The target is a TetR family transcriptional regulator from Pseudomonadota.

Target sequence: MARRAAPVLHRDNPDKEPLSGHVKVTPEDWLNVARDLLISEGVAGVKVLAISERLGVSRSSFYWYFKSRKHLLQALLDDWEARNTEPVLAHCRLPAENITWAVCNFFRCFVDPDLFDASLDFAVREWSRHDGSVRSRIDAADTQRLAAVTAMFAHHGYETYEAEARARILYFMQCGYHALEVREPMQARTARLEGYLLGFTGTEPDPVAVAAARSFAESRMPA

Starting nanobody, numbered sequentially along its chain: QVQLVESGGGLVQAGGSLRLSCAASGRIRRILAIGWFRRAPGKEREFVATITRLTGVEFYTDSVKGRFTISRDHAKNTVSLQMNSLRPEDTAVYYCAAAKSFKGLLEPEGYPYWGQGTRVTVSA

The predicted pose of the binder on its target:
């Protein structure tokens, strides 16, 4: 149950018209497979030949779109930024009646891989251990994400010192869930939600917000 | 939320050059790529070129490779299209567009944000 779904390639998407002429794949198809390899094998496993074999195309067709493996890796990093940072910032800024709703809004982006791809985020962190430019991008993303969570707490009346501490606790716990690859049924995770919210906010959770968050998280589970 | 303003269109003779510019403003952090599409009279919009905002990966349609160069000024949030060796077939309204992901990057449907367009006319 824990494996991410394989990417849907253009040629396999019933909502898209077939490619024409000699073109068999799109830049998105190359990136979808590259992303899957980055997650499963790390950056060293992201090889043009390996991707072309999975796509069923010649290695030479890669150069119709990308000048080099370096350019593919740059595009992959752009894809990660677009997928994973802005949704966190946006969810921290959503209107919320109280801090329980605000923290529940924050959680919504992490239960939907189209809003935040946790496996990709962790794979980029692994990549950064061997690449200083990637490390700079991860550090900038963490700084932005932490600032947004801190502002979320501050907006709900937490003083600066407490807002920063609670934001770090919340964000690092979420990263820990992803890094440990916690593989529990979503019902077990949502059963802890009241306790987590009490711990993160220091206040009794709003039960209406808890019920809504549980329902949302469980609606995203695979059948 | 994202505004795109094109400039640089005009009339030019075949073999000549033009440089289009697109200034992006608003919530551009959400934008993965900014690119150019064109609509010739009586035809549908077609992809010309696009460039990713942060790392500058470039994509071109086949008919413009080697003649057109897309570039970006990250600090000013502008994207330029240098069009060399222009042909009468390049006559069109050129639109700047912005995409949030690689989904549909080479298709108009992948671009939620559009400029007003700038006309390029290449005379024989």
């Amino acid at each position: 149950m824990a494996r991410r779904a394989a990417p849907v390639l253009h040629r396999d998407n019933p909502d898209k018209e077939p490619l024409s002429g000699h073109v068999k794949v799109t830049p998105e198809d190359w990136l979808n497979v590259a992303r899957d390899l980055l997650i499963s094998e790390g950056v060293a496993g992201v090889k043009v030949l390996a991707i072309s074999e999975r796509l069923g195309v010649s290695r030479s067709s890669f150069y119709w779109y990308f000048k080099s493996r370096k350019h593919l890796l740059q595009a992959l990093l752009d894809d990660w930024e677009a997928r994973n940072t802005e949704p966190v910032l946006a969810h921290c800024r959503l209107p919320a009646e109280n801090i329980t709703w605000a923290v529940c809004n924050f959680f919504r982006c992490f239960v939907d891989p189209d809003l935040f791809d946790a496996s990709l985020d962790f794979a980029v962190r692994e990549w950064s251990r061997h690449d200083g430019s990637v490390r700079s991008r991860i550090d900038a993303a963490d700084t932005q994400r932490l600032a947004a969570v801190t502002a979320m707490f501050a907006h709900h009346g937490y003083e600066t010192y407490e807002a920063e501490a609670r934001a770090r606790i919340l964000y690092f716990m979420q990263c820990g869930y992803h890094a440990l690859e916690v593989r529990e049924p979503m019902q077990a995770r949502t059963a802890r939600l009241e306790g987590y919210l009490l711990g993160f906010t220091g206040t009794e959770p709003d039960p209406v917000a808890v019920a809504a968050a549980r329902s949302f998280a469980e609606s995203r589970m695979p059948a | 939320q994202v505004q795109l303003v094109e400039s640089g269109g005009g009339l030019v003779q075949a073999g000549g050059s033009l440089r289009l510019s697109c200034a992006a403003s608003g919530r551009i952090r959400r934008i993965l790529a900014i690119g150019w599409f064109r609509r010739a009279p009586g035809k549908e919009r077609e992809f010309v070129a696009t460039i990713t905002r942060l790392t500058g990966v470039e994509f071109y349609t086949d008919s413009v490779k080697g003649r057109f160069t897309i570039s970006r000024d990250h600090a000013k949030n502008t994207v330029s299209l240098q069009m060399n060796s222009l042909r009468p077939e390049d006559t069109a309204v050129y639109y700047c567009a912005a995409a949030k992901s690689f989904k549909g990057l080479l298709e108009p449907e992948g671009y939620p944000y559009w400029g007003q367009g700038t006309r390029v006319t290449v005379s024989a």

All structures and outcomes here come from computed predictions, and none is measured.

## Step 1: F59N+L106K

F59N+L106K, applied to the starting design as the first reference, yields a far looser predicted binder. The binder's Phe59 (CDR2) and Leu106 (CDR3) both rest against target Pro27 and Tyr65, and Phe59 also reaches Phe66. The variant cannot be placed reliably on the target. Polar or charged side chains probably suit this hydrophobic patch poorly, although the two effects cannot be separated.

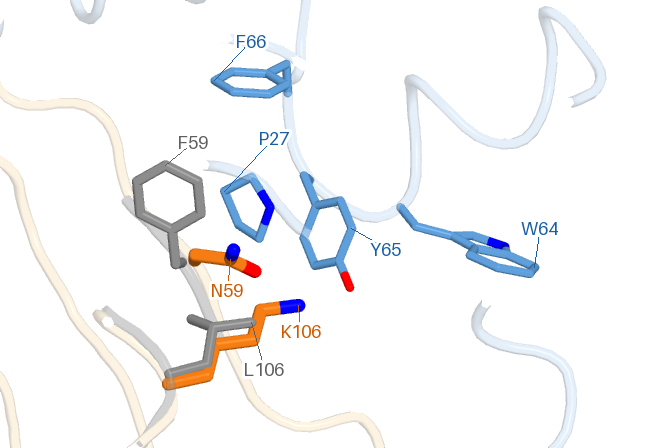
F59N+L106K overlaid on the reference pose, with old side chains gray, new ones orange, and target Pro27, Trp64, Tyr65 and Phe66 blue. Throughout, dashed lines are the polar contacts of just the one model drawn; the discussion ignores those that don't recur across predictions.

## Step 2: G56Y

G56Y, compared with the reference, produces much weaker predicted binding. Gly56 in the binder's CDR2 only grazes target Asp78, and the variant has no dependable modelled complex. So slight a contact does not explain the loss. The loop may need a backbone shape that glycine adopts easily, or may lack room for a ring.

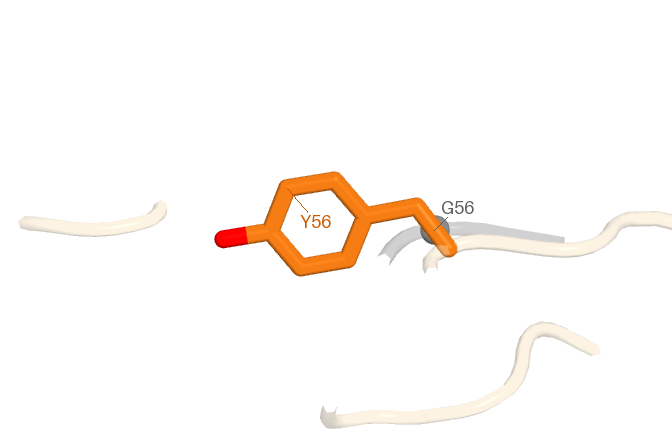
G56Y overlaid on the reference pose, with no target residue near enough to draw.

## Step 3: K103G

With K103G, affinity is expected to fall sharply. Lys103 in the binder's CDR3 lies against target Glu28, placing a positive side chain beside a negative one. Glycine removes that side chain and may also make the loop more flexible. Either could explain why no convincing complex emerges.

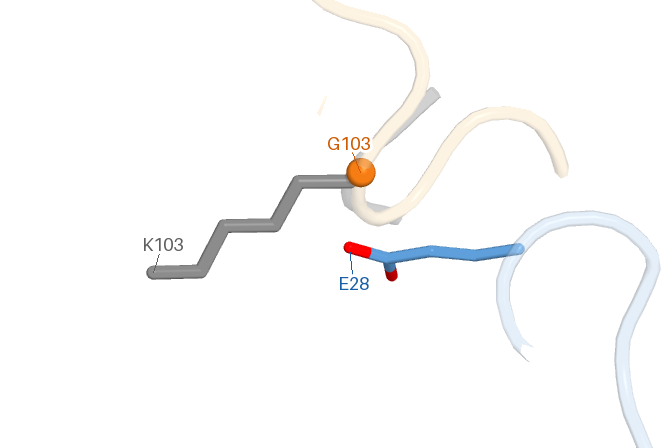
K103G overlaid on the reference pose beside target Glu28.

## Step 4: L54V+F102Y

Relative to the reference, L54V+F102Y strongly disfavors modelled complex formation. Binder Leu54 (CDR2) contacts target Glu81, while binder Phe102 (CDR3) sits among the target's helical residues Glu28, Leu31, Ala75 and Asp79. The variant's placement is uncertain. Valine has a shorter reach, and tyrosine adds a hydroxyl that may be hard to bury, but neither swap is tested alone.

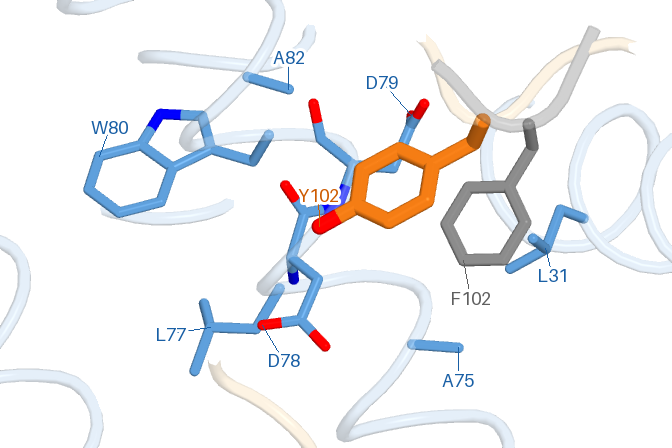
F102Y overlaid on the reference pose among target residues including Leu31, Ala75 and Asp79.

## Step 5: R27E+L54R

The R27E+L54R variant loses much of its predicted affinity. Binder Arg27 (CDR1) lies near the like-charged target Arg93, and binder Leu54 meets target Glu81, so both swaps look electrostatically reasonable. Nevertheless, no reliable binding mode results. Target Arg137 is also near position 54 and might repel an arginine there, though either swap could be responsible.

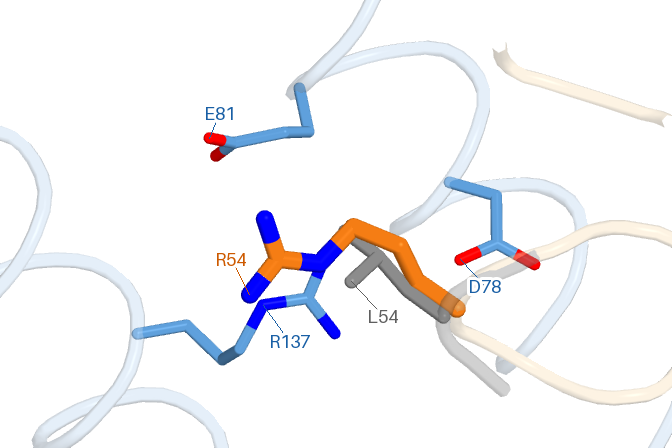
L54R overlaid on the reference pose near target Asp78, Glu81 and Arg137.

## Step 6: V57M+L106M

Against the reference, V57M+L106M is predicted to be far worse. Binder Val57 (CDR2) fits among target Phe66, His71, Gln74 and Ala75, and binder Leu106 covers target Pro27 and Tyr65. The variant's contacts cannot be assigned with confidence. Methionine is hydrophobic but longer and more flexible, which suggests that shape matters at one or both positions.

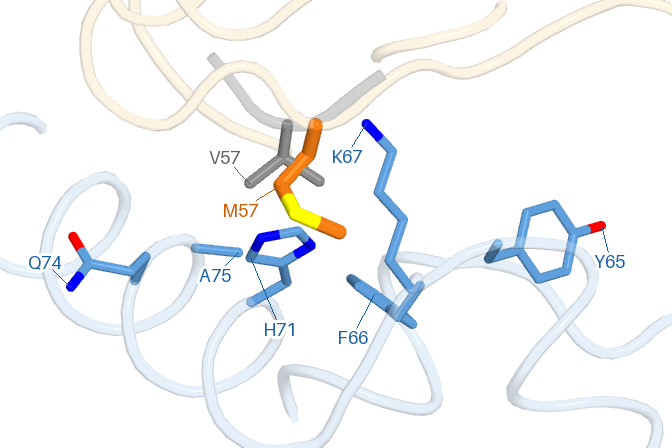
V57M with target residues including Phe66, His71, Gln74 and Ala75.

## Step 7: R29S+L32F

R29S+L32F, both in CDR1, yields a looser predicted binder. Binder Arg29 forms a salt bridge with target Glu86, leans on Leu89 and hydrogen bonds to Gln144, whereas serine only brushes Glu86. Binder Phe32 keeps leucine's contacts with target Asp78 and Ala82 and adds Asp79.

Elsewhere, binder Phe102 gains contact with target Pro27, and the binder's Gly104 backbone bonds to target Glu28. However, binder Thr55 loses its hydrogen bond to the target's Gln74 backbone, and binder Phe59 and Lys103 lose their packing against target Tyr65 and Glu28, respectively. The larger ring may shift the whole interface. The starting design remains the reference.

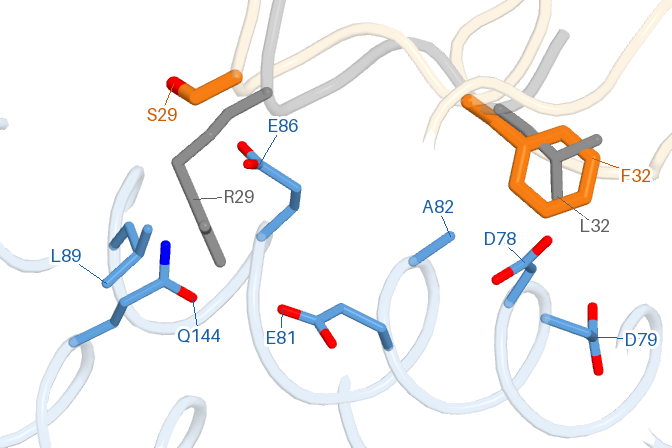
R29S+L32F with target residues including Asp78, Asp79, Ala82, Glu86 and Gln144.

## Step 8: R29S

R29S alone, compared with the reference, produces tighter predicted binding. Binder Ser29 hydrogen bonds to target Glu86, replacing arginine's salt bridge and its contacts with Leu89 and Gln144. Binder Asp62 also comes to rest against target Trp64. A short polar side chain may let the binder settle more comfortably, and the result points to Phe32 as the liability in step 7. The R29S variant becomes the reference.

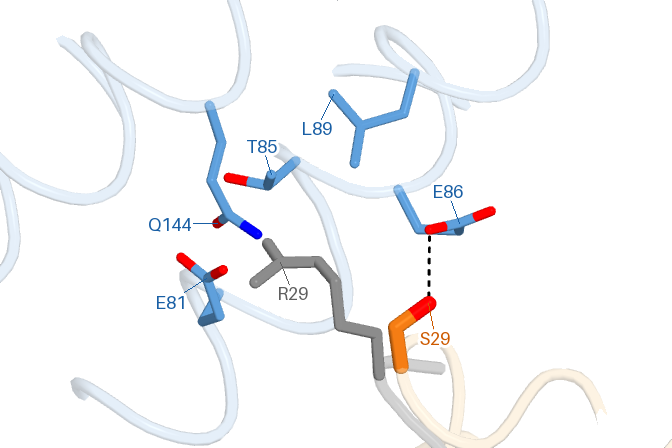
R29S with target Glu81, Thr85, Glu86, Leu89 and Gln144.

## Step 9: L54Y+K103S

With L54Y+K103S, affinity is expected to drop steeply. In the reference, binder Leu54 lies against target Glu81 and Arg137, and binder Lys103 against target Glu28. The variant finds no well-defined position. Tyrosine may crowd its neighbors, while serine lacks lysine's length and charge, but this pair does not distinguish the two effects.

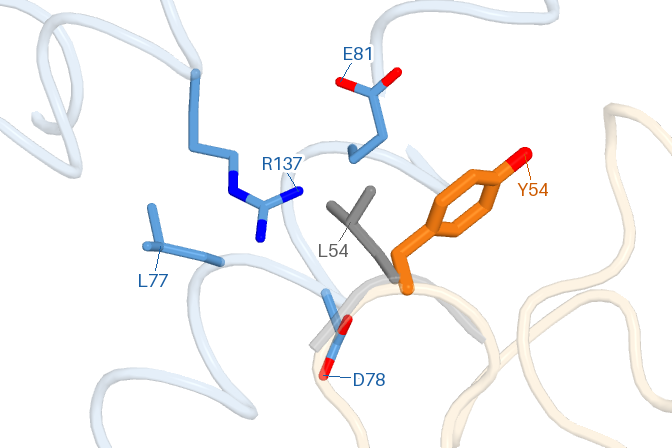
L54Y overlaid on the reference pose near target Leu77, Asp78, Glu81 and Arg137.

## Step 10: K103S

Relative to the reference, K103S alone is predicted to disfavor complex formation strongly. It removes the binder lysine that meets target Glu28 and leaves no trustworthy bound model. This swap could therefore account for step 9 without any harm from Tyr54. Because serine fares poorly as glycine does, lost reach or charge is a likelier cause than glycine's flexibility.

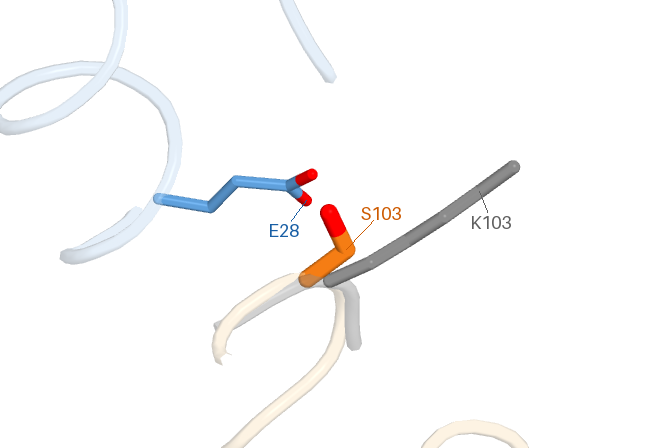
K103S overlaid on the reference pose beside target Glu28.

## Step 11: L32I

The L32I variant loses predicted affinity. Binder Ile32 retains leucine's contacts with target Asp78 and Ala82 and adds Asp79, as phenylalanine does in step 7. No lost contact explains the decline. Leucine's shape may simply fit this helix better, or nonpolar atoms near Asp79 may hinder that residue's hydration.

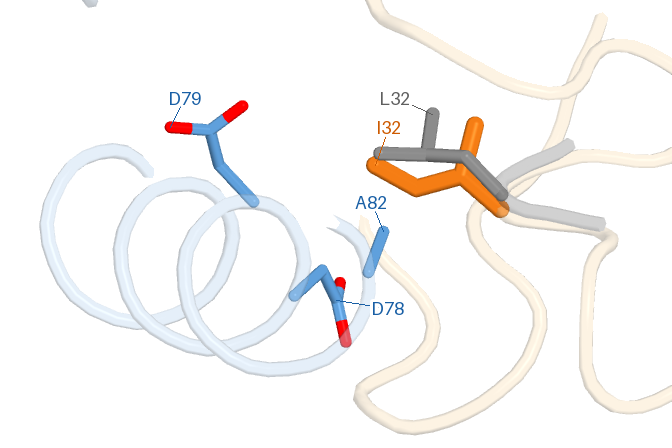
L32I with target Asp78, Asp79 and Ala82.

## Step 12: L32K+K103N

Against the reference, L32K+K103N is computed to be far worse. Binder Leu32 touches target Asp78 and Ala82, and binder Lys103 touches target Glu28, but the variant's contacts are unresolved. Lysine at position 32 might appear suited to the acidic helix, yet any benefit is hidden here. Given steps 3 and 10, removing Lys103 may be enough to cause the loss.

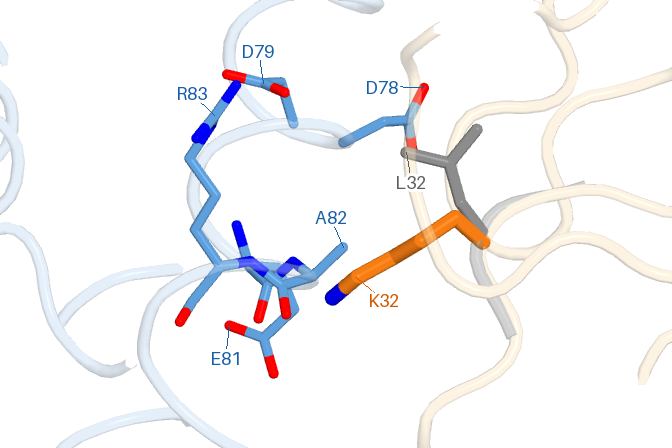
L32K overlaid on the reference pose near target Asp78, Asp79, Glu81, Ala82 and Arg83.

## Step 13: F102N

F102N yields a much looser predicted binder. The binder's Phe102 ring spans two helical stretches of the target, touching Glu28 and Leu31 in one and Ala75 and Asp79 in the other. With asparagine, no credible complex is obtained. A small polar amide probably cannot fill this space or replace the ring's nonpolar surface.

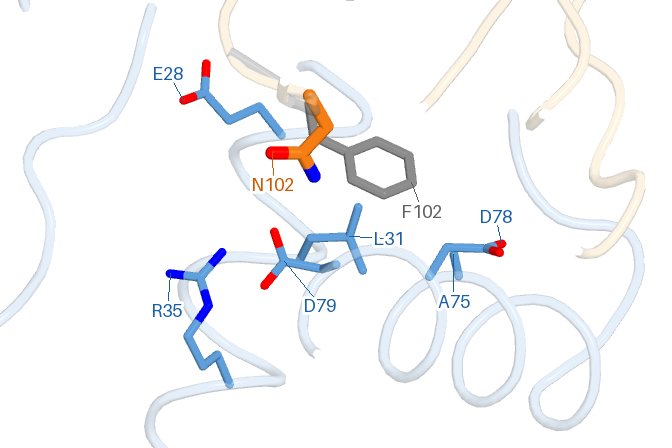
F102N overlaid on the reference pose among target residues including Glu28, Leu31, Ala75 and Asp79.

## Step 14: E58S

E58S, compared with the reference, produces far weaker predicted binding. Binder Glu58 (CDR2) makes only a glancing contact with target Tyr65 in the reference, which does not explain why the variant cannot be positioned reliably. In the starting design, however, it forms a salt bridge with target Lys67, so its negative charge may still matter.

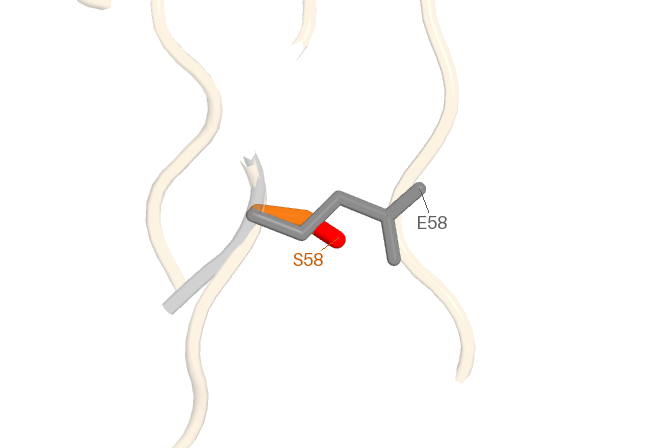
E58S overlaid on the reference pose, with no target residue within drawing range.

## Step 15: K100E+E107Y

With K100E+E107Y, both in CDR3, affinity is expected to increase. Binder position 100 only skims target Ala82 as either lysine or glutamate, and position 107 has no persistent target contact before or after. The contacts thus leave the gain unexplained, and neither swap can be credited alone. An effect on the loop's conformation or charge distribution is possible. Both swaps join R29S in the reference.

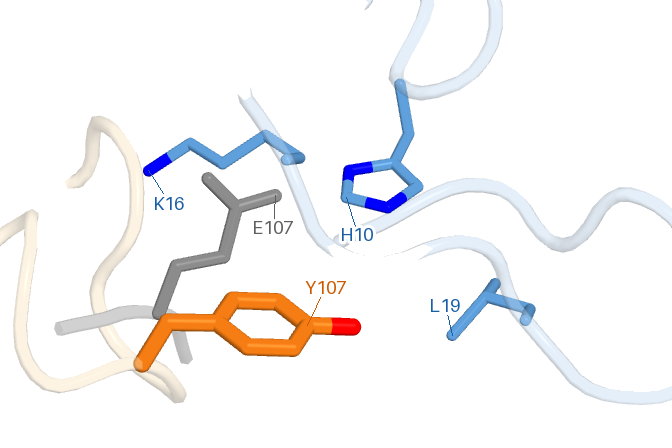
E107Y with target His10, Lys16 and Leu19.

## Step 16: T55S

Relative to the reference, T55S seems to favor modelled complex formation. Binder Ser55 (CDR2) keeps threonine's packing against target Gln74, its hydrogen bond to the Gln74 backbone, and its side-chain and backbone hydrogen bonds to Asp78. It gives up packing against Asp78 and gains a hydrogen bond to target Arg137, while the backbone of binder Leu54 loses its bonds to both residues. Removing the methyl group may let the hydroxyl sit better in this polar cluster. T55S is carried forward.

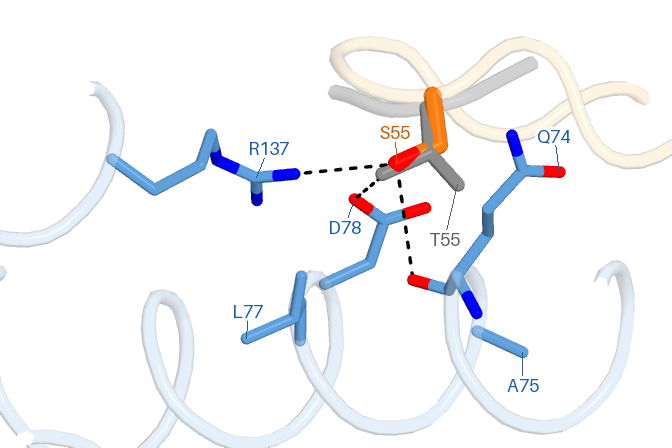
T55S with target Gln74, Ala75, Leu77, Asp78 and Arg137.

## Step 17: S55N+F59Y

The S55N+F59Y variant suffers a large loss of predicted affinity. Binder Ser55 bonds to target Gln74, Asp78 and Arg137, and binder Phe59 covers target Pro27, Tyr65 and Phe66. The variant's bound arrangement is unclear. Asparagine may be too large for the polar cluster, or tyrosine's hydroxyl may suit the hydrophobic patch poorly. Neither swap is isolated, and neither is kept.

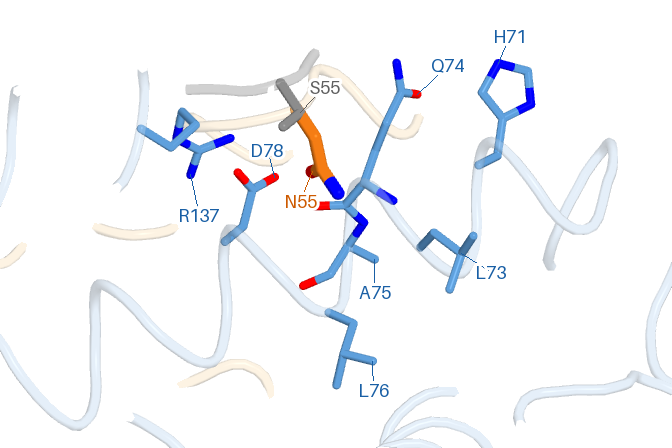
S55N overlaid on the reference pose among target residues including Gln74, Asp78 and Arg137.

## Final design

The best design overall is the step 16 variant, R29S+T55S+K100E+E107Y. It is predicted to bind far better than the start, and its interface is modelled with confidence.

Final sequence: QVQLVESGGGLVQAGGSLRLSCAASGRISRILAIGWFRRAPGKEREFVATITRLSGVEFYTDSVKGRFTISRDHAKNTVSLQMNSLRPEDTAVYYCAAAESFKGLLYPEGYPYWGQGTRVTVSA

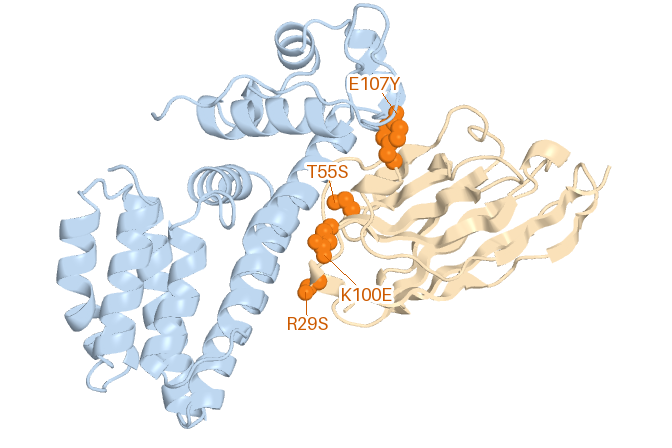
The whole final complex, with the target pale blue, the binder pale orange and the side chains that differ from the start as orange spheres.

## What the target wants from a binder

The predictions favor well-fitted hydrophobic side chains at two sites. Binder Phe59 and Leu106 cover the patch around target Pro27 and Tyr65, while binder Phe102 sits by target Leu31 and Ala75, with binder Val57 also meeting Ala75. Of these, only Phe102 is tested alone.

Along the target's acidic helical surface, small hydroxyl side chains are preferred at two binder positions: Ser55 against target Gln74, Asp78 and the nearby Arg137, and Ser29 against target Glu86. Leucine is the best residue tried at binder position 32, and no variant replacing Leu54 improves on it. The predictions also favor complementary charges, with binder Lys103 beside target Glu28 and binder Glu58 paired with target Lys67 in the final complex. Binder Glu100 and Tyr107 are supported only as a pair, although Tyr107 does touch target Asp12 in the final model.

The predictions argue against shortening and neutralizing the binder's Lys103 or Glu58, placing a bulky ring at Gly56, and making the hydrophobic anchors polar. They also caution against choosing a side chain merely because it touches more of the target, since the favored residues at binder positions 29 and 32 make fewer contacts than alternatives that rank below them.